Student: The target is UPF0235 protein A3I24_02115, from the bacterial candidate phyla: MIIQVKAKPASKEEKIIKISEKEFEVWVKESPIQGRANMAIIKALADYFKVPSSAVRIISGYTSRLKVLSIEGK
The starting design is an antibody Fv: VH: QVQLVQSGAEVKKPGASVKVSCKASGYNVNDYNIHWVRQAPGQGLEWMGYITVNVGVTKYNEKFKGKATMTSDTSASTAYMELSSLRSDDTAVYYCARGGDYSYALAYWGQGTTVTVSS VL: DIVMTQSPSTLSASVGDRVTITCKASQSIDDFLAWYQQKPGKAPKLLISDASNLASGVPSRFSGSGSGTEFTLTISSLQPDDFATYFCQQDFFFPSTFGQGTKLEIK

The predicted pose of the binder on its target:
């Protein structure tokens, strides 16, 4: 499954907002520096979809706050 | 150096279509999106949407759904925007732009492509 | 859609003046606000990201502040090169929206 994510790093709260079946907002407290926000986004989505973190991959927008991720079963 | 180079000016009649290109260089296209922004003569800026060049995933401003179609060619590091069923109020400068590092702000801009729709 | 309201629409000032341009959002956008400068016939140029972060190569006389719904761009000592139109942009909500612009003119 391919999803679009609007990342809101360095926020005061952590949450996931489902915009549509394939569109999400992800709020994380971690800053974007050194990939910290990216790791937190992956973990949050893995928990949300109830999959291992290894099943969640950023496929576009690694250095952007507008990202595309793949979510795999397994 | 990051560079966005757009195709040249276009003059079209109402009802025609136009396809604007934006060639990116100086960075890894997998890491960023290309946004499209329009500016009608003497007017402000309007965000039209973005595309991920490497996978072709798009997000449109609803105002431009059905008017604009964004595509990409990963091997050419090029984004495209096609405007269909042109009307005179589609006359504008169309910019492509890329975000900054870890930012929503549009740090790099193409030179703009003027599209003129007149009978 | 989030409405970004800039004030003033036009500002006349002299070289050396301190000028302030404001931008108000119709809802809280946290600090997801950018400022741009545009000269006639040119693409916009990024000045400020995330309300207060000066972009690379932008002179330190430019500064930004604010969060939530109210934001300011300040030029501490106006230079001849600063006469242009200024836009704010929010990117907290889709669609991203720009203010209508503030034209800064020489007095």
């Amino acid at each position: 499954m391919i999803i679009q994510v609007k990342a809101k790093p360095a926020s005061k709260e952590e949450k996931i907002i489902k915009i549509s079946e394939k569109e999400f907002e992800v709020w994380v407290k971690e800053s974007p520096i050194q990939g910290r926000a990216n790791m937190a986004i992956i973990k949050a989505l893995a928990d949300y979809f109830k999959v291992p973190s290894s099943a969640v991959r950023i496929i576009s927008g690694y250095t952007s706050r507008l990202k595309v991720l793949s979510i795999e079963g397994k | 150096q990051v560079q966005l180079v757009q195709s040249g000016a276009e003059v079209k009649k109402p009802g025609a279509s136009v396809k604007v290109s934006c060639k990116a260089s100086g960075y890894n296209v997998n890491d960023y999106n290309i946004h499209w922004v329009r500016q009608a003569p003497g007017q402000g800026l309007e965000w039209m949407g973005y595309i991920t060049v490497n996978v072709g995933v798009t997000k449109y401003n609803e105002k431009f759904k059905g008017k604009a179609t964004m595509t990409s060619d990963t091997s050419a590091s090029t984004a495209y925007m096609e405007l269909s069923s042109l009307r005179s109020d589609d006359t504008a400068v169309y910019y492509c732009a890329r975000g900054g590092d870890y930012s929503y702000a549009l740090a790099y801009w193409g030179q703009g492509t003027t599209v003129t729709v007149s009978s | 859609d989030i409405v970004m309201t800039q004030s003033p629409s036009t500002l006349s000032a002299s070289v050396g003046d301190r000028v302030t341009i404001t931008c108000k959002a119709s809802q809280s956008i946290d600090d997801f606000l950018a400022w741009y400068q545009q000269k006639p016939g040119k693409a916009p140029k990024l000045l400020i990201s995330d309300a207060s972060n000066l972009a690379s190569g932008v002179p330190s006389r430019f500064s930004g502040s604010g969060s939530g719904t109210e934001f300011t761009l300040t030029i501490s000592s106006l230079q001849p090169d600063d006469f242009a139109t200024y836009f704010c942009q929010q990117d907290f909500f889709f669609p991203s929206t720009f203010g209508q612009g503030t034209k800064l003119e020489i007095k």
How does it sit on the target?

Tutor: The structures here are modelled, and every effect on binding is predicted from them rather than measured. Binder residues carry HC for heavy chain or LC for light chain, and all others belong to the target. Numbering is sequential along each chain.

The first two HC loops lie along the target from Ile59 to Val68, with the second also reaching Gln4 and Glu23. The third meets Pro32, Thr63 and Arg65. The light chain faces Lys6, Lys8 and Arg65, and rests against Trp27 and Leu66. Each mutant is compared with the best design so far, called the parent.

Student: What happens on changing HC tyrosine 102 to glutamate?

Tutor: The mutant ranks far worse. HC Tyr102 lies against Pro32 and Thr63, while its backbone hydrogen-bonds to Thr63 and Arg65. With glutamate, no reliable bound arrangement emerges. A charged group is probably a poor substitute for a broad ring here.

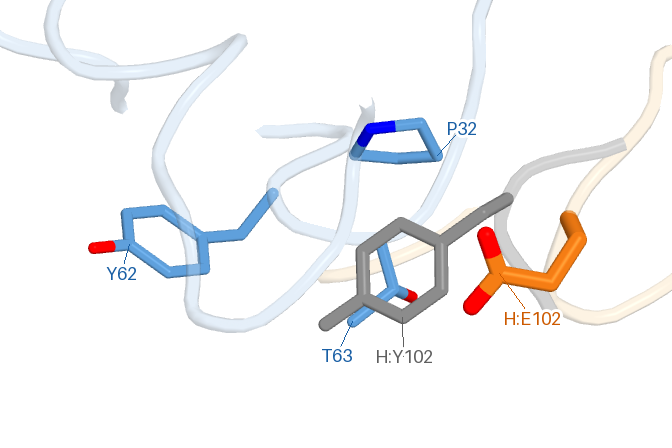
HC tyrosine 102 to glutamate, with the old side chain in gray, the new one in orange, and target Pro32, Tyr62 and Thr63 in blue. In every panel, a dashed line is a polar contact in that particular model; the text follows the consensus of the predictions, so the two can differ.

Student: And LC phenylalanine 94 to glutamate?

Tutor: The predicted effect is strongly negative. The ring, in the third LC loop, covers Lys6 and Leu66, and the mutant cannot be placed on the target with confidence. Although a lysine is nearby, the position seems to need nonpolar contact more than an opposite charge.

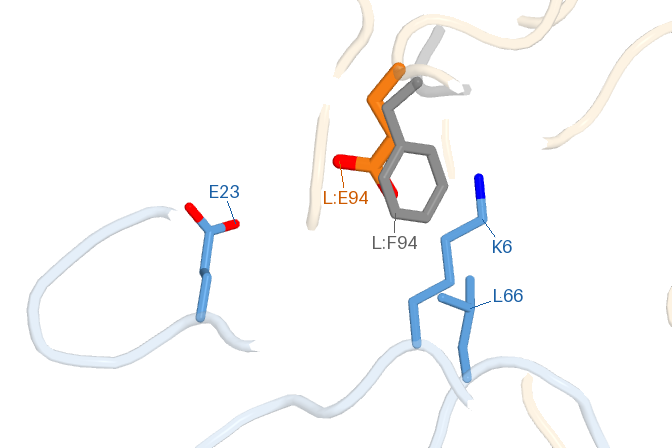
LC phenylalanine 94 to glutamate, beside target Lys6, Glu23 and Leu66.

Student: What about LC phenylalanine 32 to glutamate?

Tutor: The modelled interface improves, and this mutant becomes the parent. In the first LC loop, the phenylalanine only leans on Lys8, whereas glutamate forms a salt bridge with it. Pairing the charge is apparently worth more than covering it. Unlike LC Phe94, this ring has no leucine contact to give up.

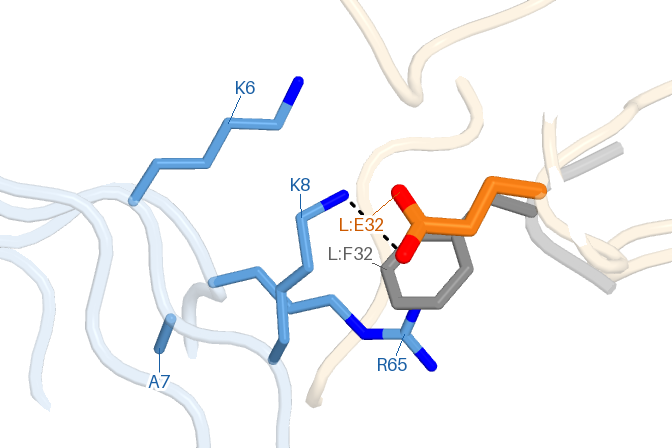
LC phenylalanine 32 to glutamate, with target Lys6, Ala7, Lys8 and Arg65.

Student: How does HC asparagine 54 to serine fare?

Tutor: It ranks worse. The asparagine, in the second HC loop, hydrogen-bonds to Ser60 and the backbone of Ile59. Serine keeps only the Ser60 bond, probably because it is too short to span the site. The HC Asp31 backbone also loses its bond to Thr63, and HC Thr52 its contact with Ser60.

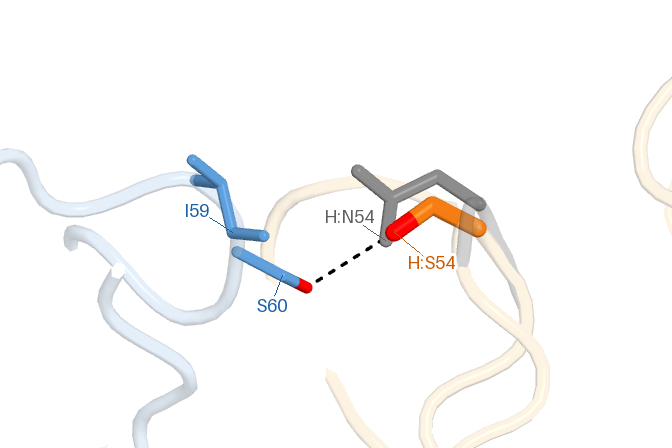
HC asparagine 54 to serine, next to target Ile59 and Ser60.

Student: What does HC tyrosine 50 to arginine do?

Tutor: The modelled interface deteriorates sharply. This second-loop tyrosine hydrogen-bonds to Gln4 and sits against Leu66. The mutant gives no trustworthy complex to inspect, but a flexible, charged side chain plausibly suits the leucine much less than a flat ring does.

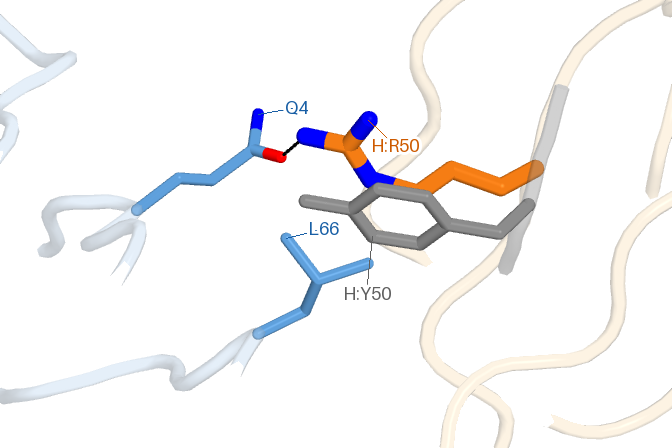
HC tyrosine 50 to arginine, with target Gln4 and Leu66.

Student: And HC aspartate 31 to glutamate?

Tutor: The predicted effect is neutral, so the parent stays. The aspartate, in the first HC loop, bonds to Thr63 through its backbone. The longer glutamate also hydrogen-bonds to Thr63 and reaches Tyr62, but that added contact brings no clear benefit.

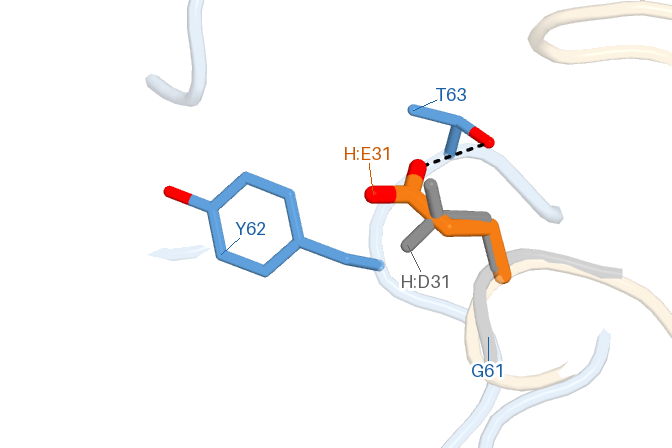
HC aspartate 31 to glutamate, near target Gly61, Tyr62 and Thr63.

Student: What about HC tyrosine 102 to glycine?

Tutor: This one ranks worse. Glycine preserves the backbone hydrogen bonds to Thr63 and Arg65 but has no side chain to lay against Pro32 and Thr63. That suggests the ring contributes something beyond the backbone pairing.

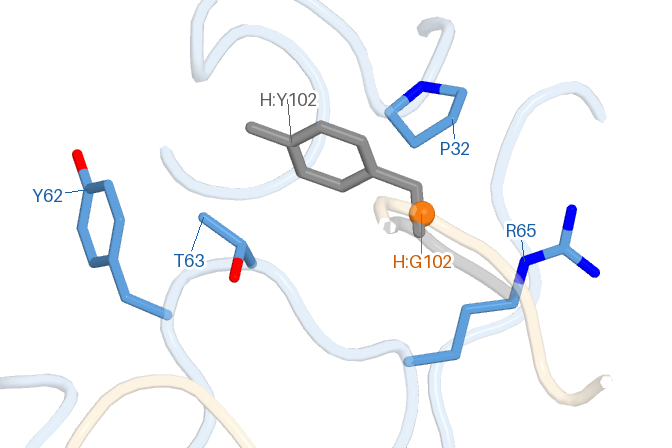
HC tyrosine 102 to glycine, with target Pro32, Tyr62, Thr63 and Arg65.

Student: And HC tyrosine 104 to glycine?

Tutor: The predicted effect is positive, and the swap is carried forward. In the current parent, this third-loop tyrosine contacts Leu66, while glycine merely grazes Arg65. Elsewhere, HC Tyr102 gains a hydrogen bond to Asn38 and the backbones of HC Asp31 and target Tyr62 pair up, although HC Thr58 loses its backbone bond to Gln4. Removing bulk may let the loops settle more favorably.

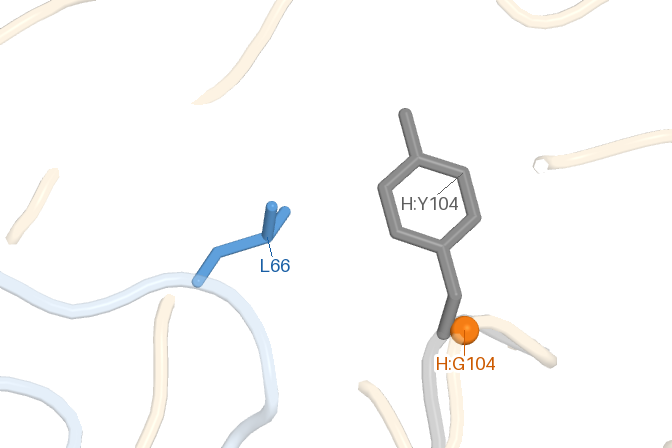
HC tyrosine 104 to glycine, beside target Leu66.

Student: What comes of HC serine 103 to tryptophan?

Tutor: It ranks far worse. Serine hardly reaches Arg65, whereas tryptophan presses against Ala7, Pro9 and Arg65. The HC Thr58 bond to Gln4 returns, but the newly gained bonds to Asn38 and Tyr62 disappear, and HC Thr52 leaves Val68. The large ring appears to win its contacts by unsettling the rest of the interface.

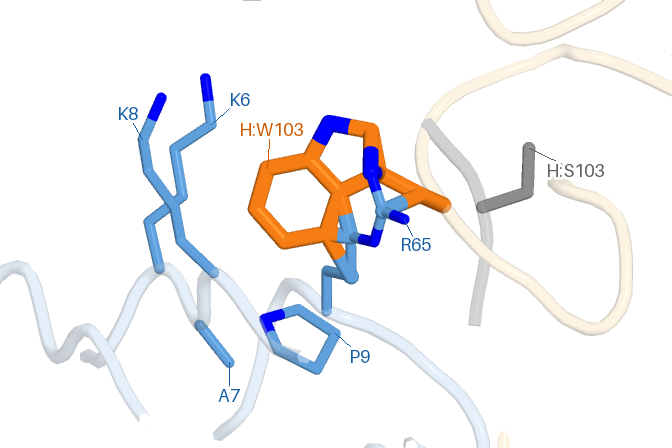
HC serine 103 to tryptophan, among target Lys6, Ala7, Lys8, Pro9 and Arg65.

Student: How about LC phenylalanine 92 to tyrosine?

Tutor: It ranks about level with the parent and is not kept. Either ring, in the third LC loop, lies against Lys8 and Trp27. The backbone bond to Lys6 persists and another forms to Lys8, but the added hydroxyl seems to matter little.

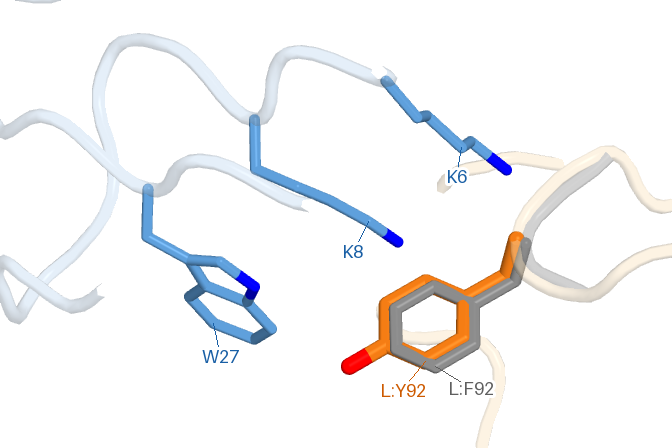
LC phenylalanine 92 to tyrosine, with target Lys6, Lys8 and Trp27.

Student: And HC serine 103 to threonine?

Tutor: The modelled interface holds steady, and the parent stays. Threonine, like serine, only brushes Arg65. There is apparently room for an extra methyl group, though little for it to do.

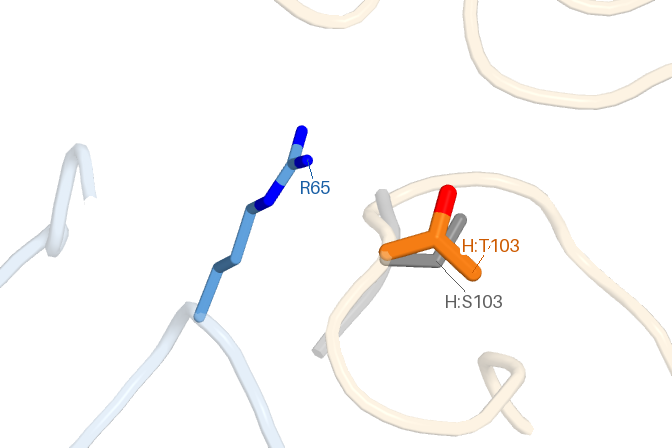
HC serine 103 to threonine, near target Arg65.

Student: What does HC tyrosine 102 to serine do?

Tutor: The predicted effect is strongly negative. In this parent, the tyrosine nestles against Pro32, Asn38 and Thr63 and hydrogen-bonds to Asn38. Serine retains the backbone bonds and the Pro32 contact but gives up the rest. HC Asp31 also loses its pairing with Tyr62, while HC Thr58 regains Gln4. Together with glutamate and glycine, this points to a need for the large aromatic side chain.

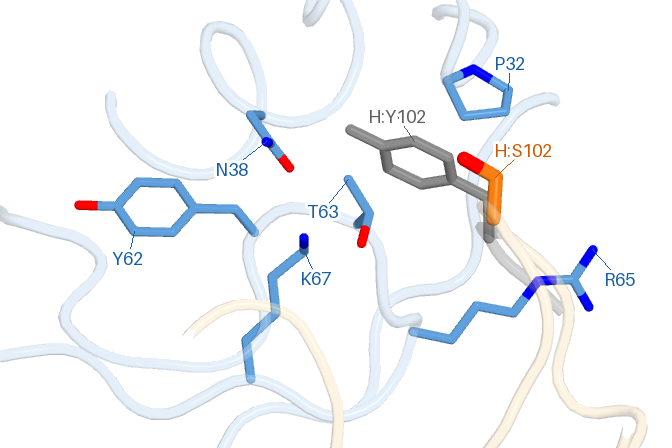
HC tyrosine 102 to serine, with target Pro32, Asn38, Tyr62, Thr63, Arg65 and Lys67.

Student: What about HC lysine 59 to aspartate?

Tutor: The modelled interface deteriorates greatly. The lysine, in the second HC loop, makes a salt bridge with Glu23. Aspartate puts a negative charge beside that glutamate, presumably turning attraction into repulsion. LC Phe92 also slips off Lys8, and a restored bond from HC Thr58 to Gln4 does not compensate.

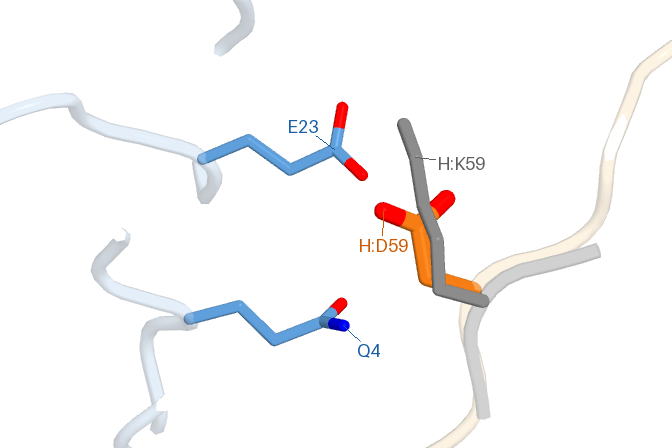
HC lysine 59 to aspartate, beside target Gln4 and Glu23.

Student: And HC threonine 52 to isoleucine?

Tutor: That mutant ranks far worse. The threonine, also in the second HC loop, fits against Ser60 and Val68, while isoleucine meets only Val68. HC Asp31 loses its backbone bonds to Tyr62 and Thr63. New contacts appear, including a salt bridge from LC Asp30 to Lys8, but the bulkier, nonpolar side chain may shift the neighboring loop out of register.

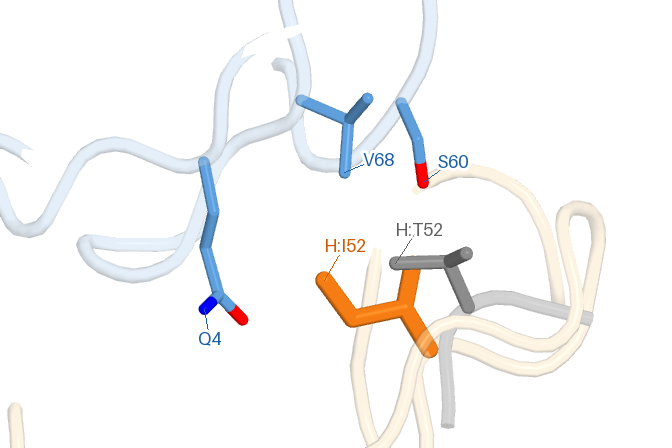
HC threonine 52 to isoleucine, with target Gln4, Ser60 and Val68.

Student: How does HC glycine 99 to glutamate fare?

Tutor: It ranks better and becomes the parent. Glycine, at the start of the third HC loop, has no consistent contact with the target, while glutamate reaches Ser64 with a hydrogen bond. At Gln4, the HC Tyr50 bond is lost and the HC Thr58 backbone bond returns. The gain plausibly comes from giving the serine a polar partner.

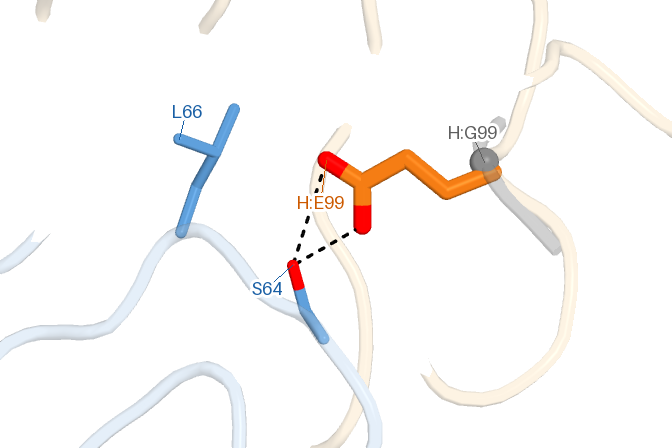
HC glycine 99 to glutamate, near target Ser64 and Leu66.

Student: What happens with HC tyrosine 32 to leucine?

Tutor: The predicted effect is about neutral, so tyrosine stays. In the first HC loop, it touches and hydrogen-bonds to Thr63, whereas leucine only skims Ser60. HC Asp31 trades its Thr63 bonds for contacts with Gly61 and Tyr62, and HC Asn30 gains a bond to Ser60 as HC Thr52 loses touch with it. This rearrangement may offset the losses.

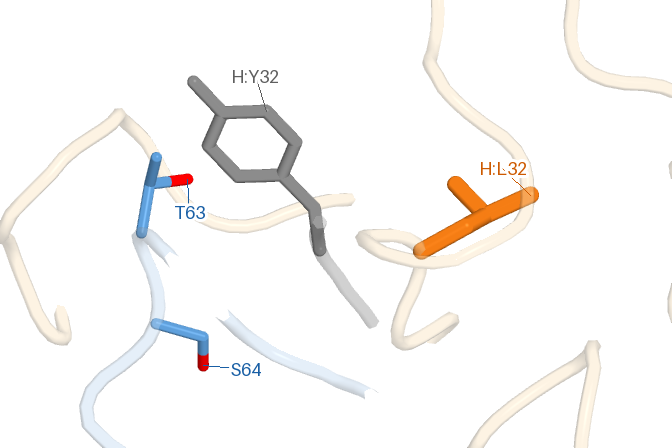
HC tyrosine 32 to leucine, with target Thr63 and Ser64.

Student: And LC phenylalanine 93 to serine?

Tutor: It ranks much the same and is not carried forward. Either side chain scarcely meets Lys6, so this ring in the third LC loop seems dispensable. Added contacts from HC Tyr102 to Asn38 and from LC Glu32 to Lys8 make no evident difference.

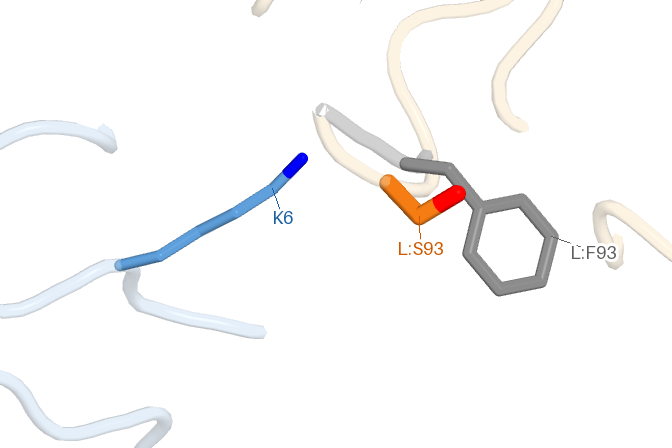
LC phenylalanine 93 to serine, beside target Lys6.

Student: Which design is best overall?

Tutor: The one combining LC phenylalanine 32 to glutamate, HC tyrosine 104 to glycine and HC glycine 99 to glutamate. It ranks far better than the start, and its interface is predicted with confidence.
Its sequence is: VH: QVQLVQSGAEVKKPGASVKVSCKASGYNVNDYNIHWVRQAPGQGLEWMGYITVNVGVTKYNEKFKGKATMTSDTSASTAYMELSSLRSDDTAVYYCAREGDYSGALAYWGQGTTVTVSS VL: DIVMTQSPSTLSASVGDRVTITCKASQSIDDELAWYQQKPGKAPKLLISDASNLASGVPSRFSGSGSGTEFTLTISSLQPDDFATYFCQQDFFFPSTFGQGTKLEIK

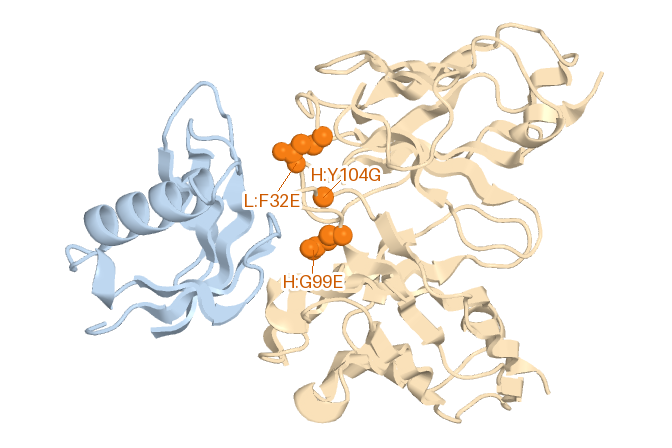
The whole final complex, with the target in pale blue, the binder in pale orange, and the side chains that differ from the start as orange spheres.

Student: So what does this target want from a binder?

Tutor: The predictions favor aromatic anchors in particular places: HC Tyr102 among Pro32, Asn38 and Thr63, and HC Tyr50 and LC Phe94 against Leu66. Around them, they favor complementary charges, with LC Glu32 pairing with Lys8 and Arg65 in the final model, and HC Lys59 with Glu23. Polar side chains do best when long enough to reach their partners, as HC Asn54 does at Ile59 and Ser60, and HC Glu99 at Ser64. Small residues are preferred at HC positions 52, 103 and 104. HC positions 31 and 32 and LC position 93 show some latitude, and LC position 92 accepts phenylalanine or tyrosine.

The predictions argue against putting charges in place of the anchors, shrinking HC Tyr102, setting an acid opposite Glu23, or adding bulk that costs the backbone hydrogen bonds to the target's loop at Tyr62 and Thr63.